# Mutational analysis of an antibody Fv designed against an ABM domain-containing protein

The target was an ABM domain-containing protein, or possibly one domain of it: MSEQIRLVILITTLPGRGHEQIAAFERLAPTVRAEEGCLRYDLHQVAGDPDRFVLIEQWAGRQALDAHDAAPHMVEADAANKAFRAGPAEVIRLAADPVA

The starting Fv, numbered sequentially along each chain, was: VH: QVQLQQWGAGLLKPSETLSLTCAVYGGSFGRHFWSWIRQPPGKGLEWIGEIDQNGWTSYNPSLKSRVTMSVDTSKNQFSLKVSSVTAADTAVYFCARRRLYTRAMDVWGKGTTVTVSS VL: QSVLTQPPSASGTPGQRVSISCSGSSSNIGSNLVWWYQQLPGTAPKLLIFDNDERPSGVPDRFSGSKSGTSASLAISGLRSEDEADYYCAALDSSLNAVVFGTGTKVTVL

All structures and binding outcomes described here were predicted, and none was measured.

## The heavy-chain loops and neighbouring light-chain residues

The first candidate, heavy-chain R99H/R103D with light-chain S31P, was predicted to bind far more weakly than the starting design, which remained the parent. Heavy-chain R99, in CDR-H3, had formed a salt bridge with target D69, whereas the other two residues had no stable contacts. The mutant could not be placed reliably on the target. A shorter, mostly neutral histidine would probably lose that bridge, although its effect could not be separated from those of the other mutations.

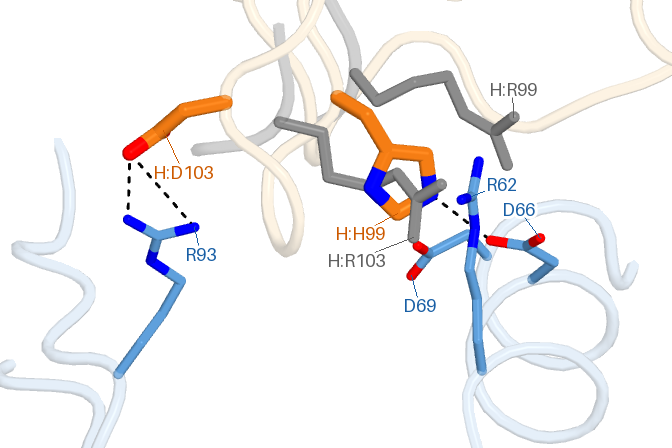
Heavy-chain R99H/R103D near target R62, D66, D69 and R93, with old side chains in gray, new ones in orange and target residues in blue. Each close-up shows one of several predicted models, with close polar atoms joined by dashes; the description keeps to bonds found in a majority of the models.

Heavy-chain Q53E came out far behind in the prediction and was discarded. This CDR-H2 glutamine had only grazed the helical target residues V75, D78 and A79, and the mutant gave no dependable binding geometry. A negative charge beside target D78 may have been repulsive.

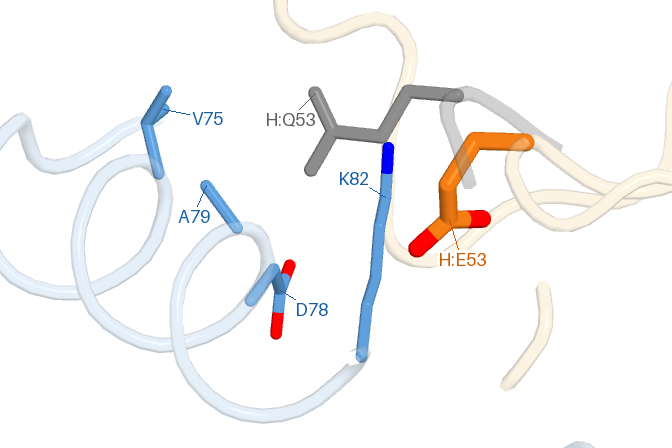
Heavy-chain Q53E beside target V75, D78, A79 and K82.

Heavy-chain Q53K with light-chain L33W/E54Q was also greatly inferior by the score. In the parent, light-chain L33 lay against target R93 and light-chain E54 formed a salt bridge with target R62. No trustworthy complex emerged, so crowding by the tryptophan, loss of the acidic charge and a poorly fitting lysine all remained possible causes.

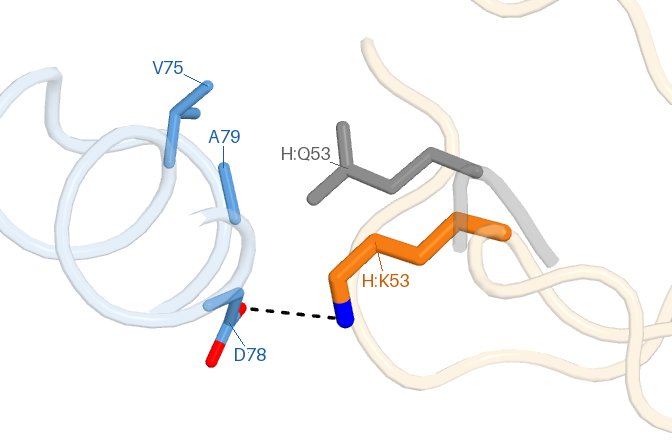
Heavy-chain Q53K beside target V75, D78 and A79.

With heavy-chain W56I, predicted binding was much weaker. The CDR-H2 tryptophan had covered target K82 and the loop residues R85, G87 and P88, while the mutant had no well-defined placement. A compact, branched side chain probably could not replace the broad face that an indole offers to proline and to the aliphatic stems of lysine and arginine.

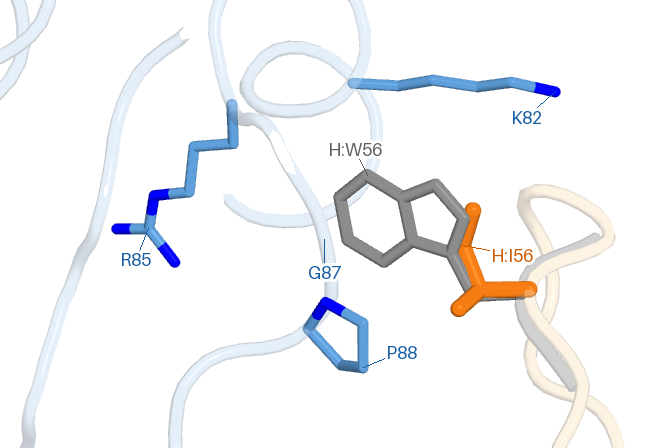
Heavy-chain W56I laid onto the parent's pose, with target K82, R85, G87 and P88.

Heavy-chain N54F/R103D fell far behind the parent in the prediction. Heavy-chain N54 had hydrogen-bonded to the backbone of target D78, and it had both rested on target K82 and bonded to it through its own backbone. Heavy-chain R103 had no persistent contact, but reversing its charge could have disturbed CDR-H3. The modelled complex was too uncertain to interpret, and neither mutation could be blamed alone.

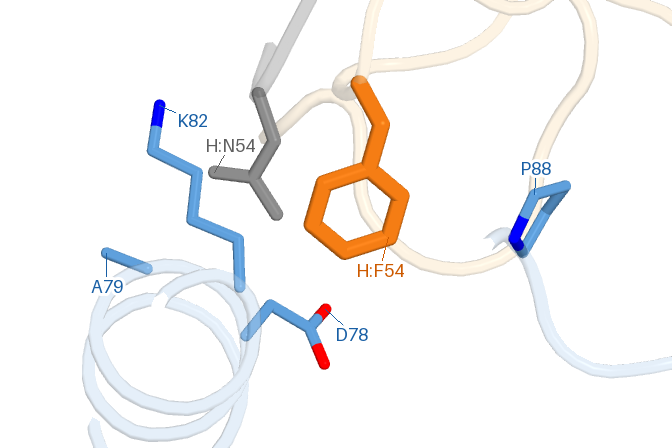
Heavy-chain N54F among target D78, A79, K82 and P88.

Heavy-chain W56S was predicted to bind far more weakly, leaving the parent unchanged. Like isoleucine, serine yielded no reliable complex. Since a hydrophobic and a polar replacement had both fared badly, the target patch from K82 to P88 appeared to need a large, flat partner.

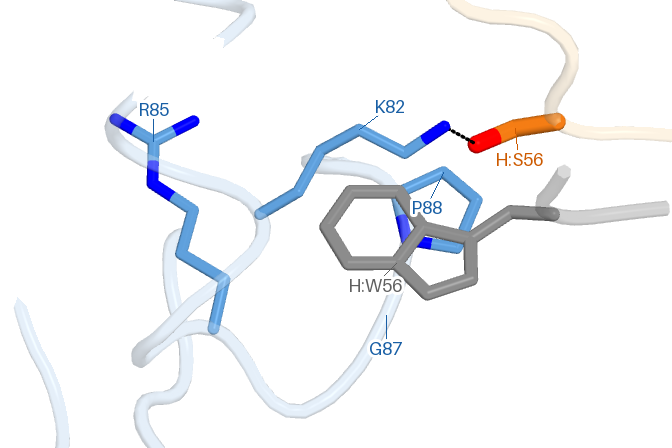
Heavy-chain W56S facing target K82, R85, G87 and P88.

Heavy-chain N54W/W56Y with light-chain F50E came out about level in the prediction and was not carried forward. The Fv shifted on the target. Heavy-chain Y56 kept only the contact with target P88, while the new W54 covered target K82, R85, A86, G87 and P88, suggesting that the indole could be supplied from a nearby position. Light-chain E50, in the framework, preserved the packing against target R62 and added a salt bridge to it. Heavy-chain R31 gained a bridge to target E57 but lost its hydrogen bond to the target D69 backbone and its packing against D69 and M74, while heavy-chain Y101 gained a hydrogen bond to target D69. These gains and losses may have cancelled.

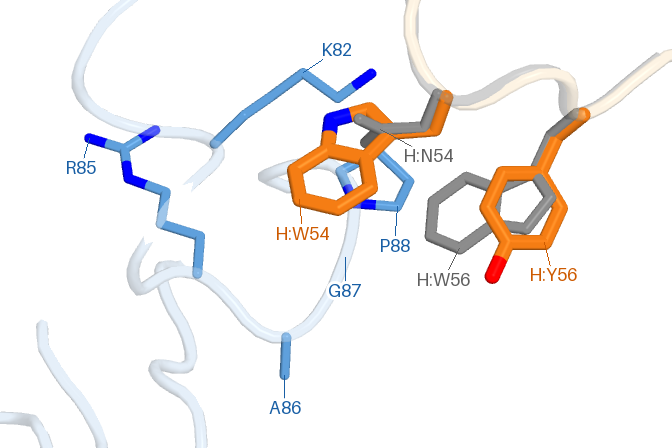
Heavy-chain N54W/W56Y with target K82, R85, A86, G87 and P88, the parent being laid onto the new pose.

## CDR-L3 and the CDR-H1 edge

Light-chain L92K was predicted to bind more tightly and became the parent. Neither leucine nor lysine at this CDR-L3 position made lasting contact with the target. Light-chain E54 gained a salt bridge to target R93, so the effect may have been indirect, but the contacts did not show how it arose.

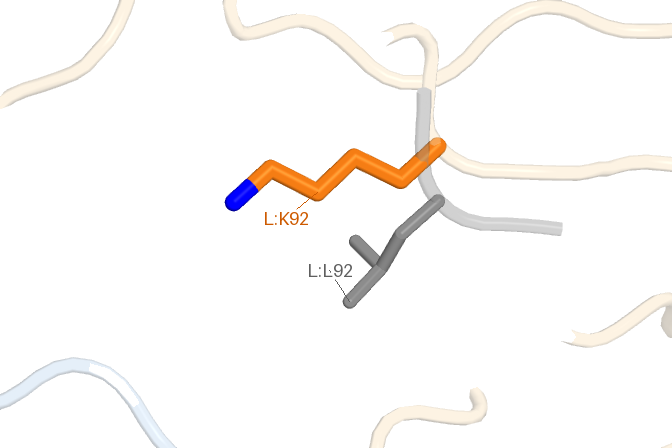
Light-chain L92K, with no target residue close enough to be drawn.

Against this parent, heavy-chain F33Y/N54F was far inferior by the score and was dropped. Heavy-chain F33 had rested against target P88, and heavy-chain N54 against target K82. The mutant's position on the target was unresolved. The added hydroxyl may have suited the proline contact poorly, but the paired mutations left the cause open.

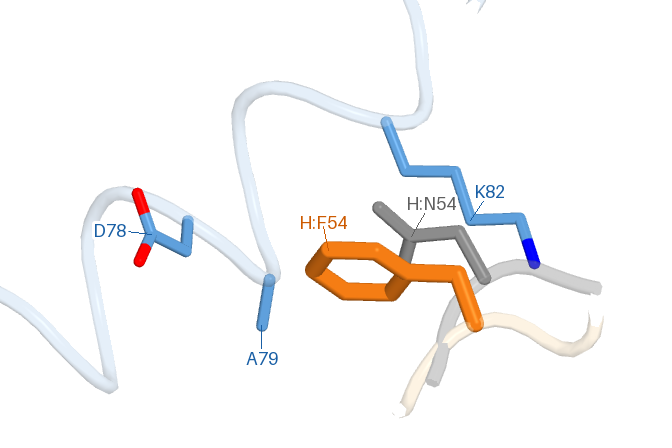
Heavy-chain N54F alongside target D78, A79 and K82.

## CDR-H3 and the surface around target R62

Heavy-chain G30A/D52N/T102Y came out ahead in the prediction, and all three mutations were kept. Where heavy-chain T102 had only brushed target R62, the tyrosine lay against it and hydrogen-bonded to both R62 and D66 of the target. Heavy-chain A30 picked up a marginal contact with target V75, and heavy-chain N52, like the aspartate before it, scarcely reached target P88. Elsewhere, heavy-chain L100 lost its packing against target V91, and light-chain E54 its bridge to target R93. The tyrosine's longer reach offered a plausible explanation for the gain, although it was not tested alone.

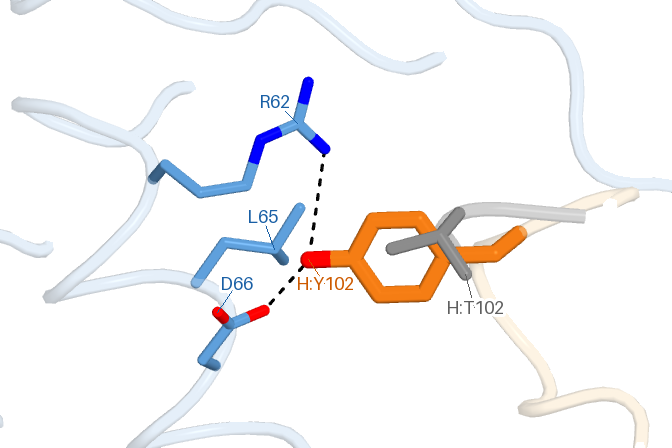
Heavy-chain T102Y next to target R62, L65 and D66.

Predicted binding was much weaker for heavy-chain A30R/Y101M, which was set aside. Heavy-chain Y101 had sat among target L7, L65, H68, D69 and V91, where strand and helix residues meet, and had hydrogen-bonded to H68. In a shifted complex, the methionine instead touched target I5, L7 and R93. Heavy-chain R30 formed salt bridges with target D69 and D78 and lay against M74. Its neighbour R31 gained a bridge to target E57 but lost its bond to the target D69 backbone and its packing against M74 and V75. The new arginine may have displaced the old one, and methionine lacked tyrosine's ring and hydroxyl, so either mutation could have contributed.

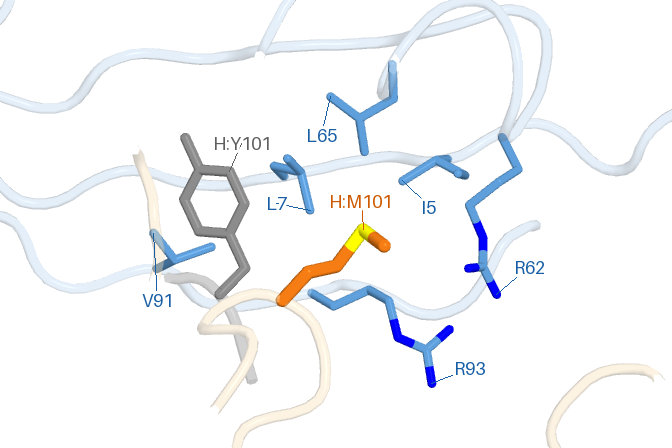
Heavy-chain Y101M with target I5, L7, R62, L65, V91 and R93, the parent being laid onto the new pose.

Heavy-chain L100Y with light-chain D51Q was far inferior by the score and was likewise dropped. The tyrosine packed against target V91, which the leucine had only skimmed. However, light-chain D51 had formed salt bridges with target R62 and R93, and glutamine kept just a faint contact with R93. Heavy-chain Y102 also lost its hydrogen bond to target R62. Removing an acid from between two arginines was a likely cost, apparently not repaid by a renewed bridge from light-chain E54 to target R93.

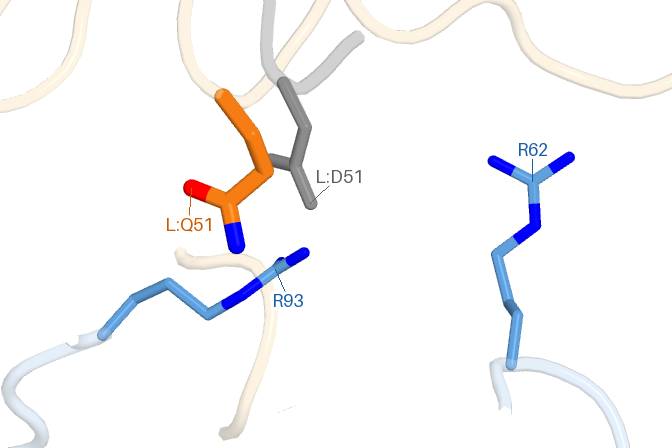
Light-chain D51Q with target R62 and R93.

## The helix at target K82 and the interface periphery

Heavy-chain N54D was superior by the score and became the parent. Aspartate lay against target K82 as asparagine had. Heavy-chain L100 regained its packing against target V91, while heavy-chain W56 lost its packing against target K82. A negative charge near the lysine may have helped, but no salt bridge was modelled, and the contacts gave no clear explanation.

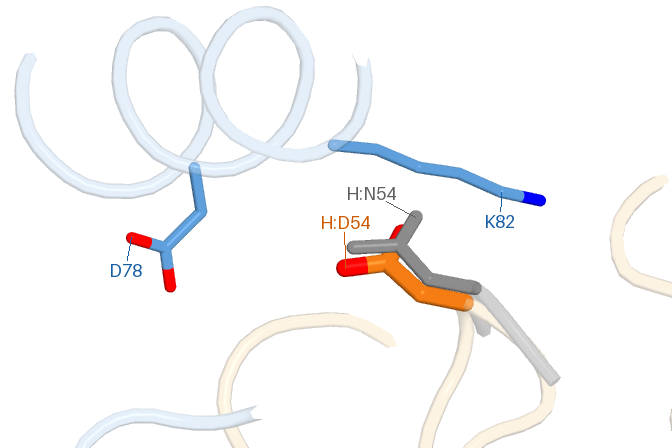
Heavy-chain N54D near target D78 and K82.

Heavy-chain D54F/L100I was predicted to bind more tightly still and was adopted. The phenylalanine extended the contact from target K82 alone to D78, A79 and K82, plausibly because the small alanine left room for a ring along the helix. Heavy-chain W56 recovered target K82 and gave up A86. Heavy-chain I100 only grazed target D69 and V91, whereas leucine had packed against V91. Phenylalanine at heavy-chain position 54 had appeared in two much poorer candidates, so those outcomes probably reflected the accompanying mutations or the different parents.

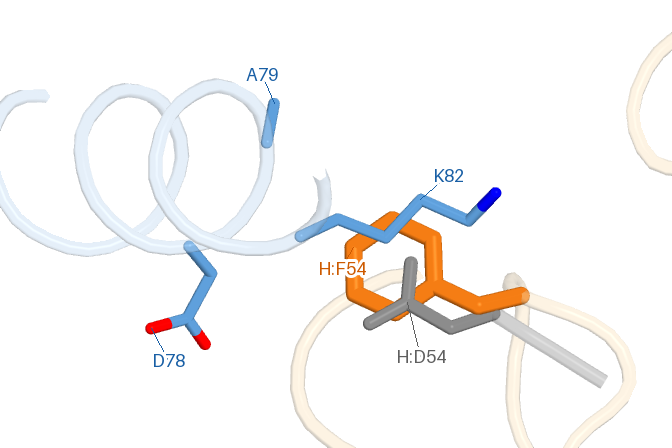
Heavy-chain D54F alongside target D78, A79 and K82.

Heavy-chain H32K/A104N came out ahead in the prediction and was retained. Neither position contacted the target consistently, before or after mutation. An effect on the conformation of CDR-H1 or CDR-H3 was conceivable, but the contacts did not account for the gain.

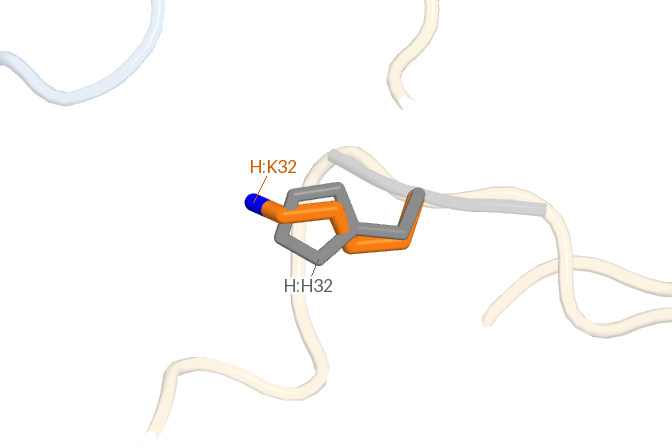
Heavy-chain H32K, with no target residue close enough to be drawn.

## The interface as a whole

This last candidate was the best overall, with a confidently modelled interface and far tighter predicted binding than the starting design. It carried heavy-chain G30A/H32K/D52N/N54F/L100I/T102Y/A104N and light-chain L92K.

Its sequence was: VH: QVQLQQWGAGLLKPSETLSLTCAVYGGSFARKFWSWIRQPPGKGLEWIGEINQFGWTSYNPSLKSRVTMSVDTSKNQFSLKVSSVTAADTAVYFCARRRIYYRNMDVWGKGTTVTVSS VL: QSVLTQPPSASGTPGQRVSISCSGSSSNIGSNLVWWYQQLPGTAPKLLIFDNDERPSGVPDRFSGSKSGTSASLAISGLRSEDEADYYCAAKDSSLNAVVFGTGTKVTVL

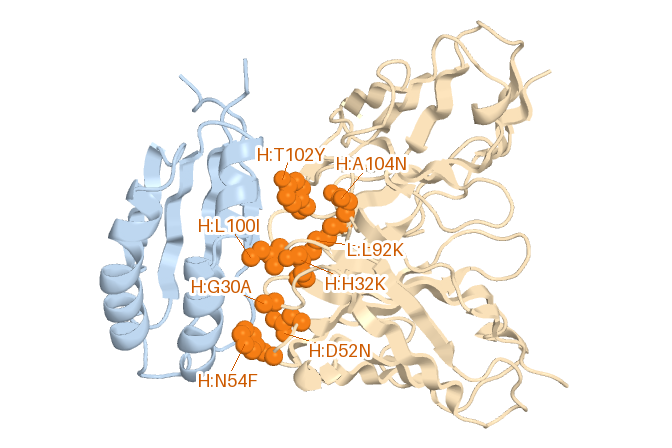
The whole final complex, with the target in pale blue, the Fv in pale orange and side chains that differ from the start as orange spheres.

The predictions favored aromatic side chains across much of the interface. Heavy-chain W56 covered target K82, R85, G87 and P88, flanked by heavy-chain F33 on target P88 and heavy-chain F54 along target D78, A79 and K82. In CDR-H3 they favored rings able to hydrogen-bond: heavy-chain Y101 sat among target L7, L65 and V91 and bonded to H68, while heavy-chain Y102 bonded to target D66.

Around these rings, the predictions favored complementary charge. Heavy-chain R31 paired with target D69 and D78, and heavy-chain R99 ended up paired with target D66. Light-chain D51 and E54 paired with target R93 and R62, respectively, although E54 also lay near the like-charged target E3. Hydrophobic light-chain L33 and F50 rested against the same two arginines. Some predicted gains also came from positions without direct contact.

The clearest changes to avoid were shrinking heavy-chain W56 without supplying another large ring, and placing glutamate at heavy-chain position 53 beside target D78. Less certainly, because the evidence came from combined mutations, the predictions favored keeping heavy-chain F33, R99, Y101 and R103, preserving the light-chain acids D51 and E54, and keeping heavy-chain position 30 small.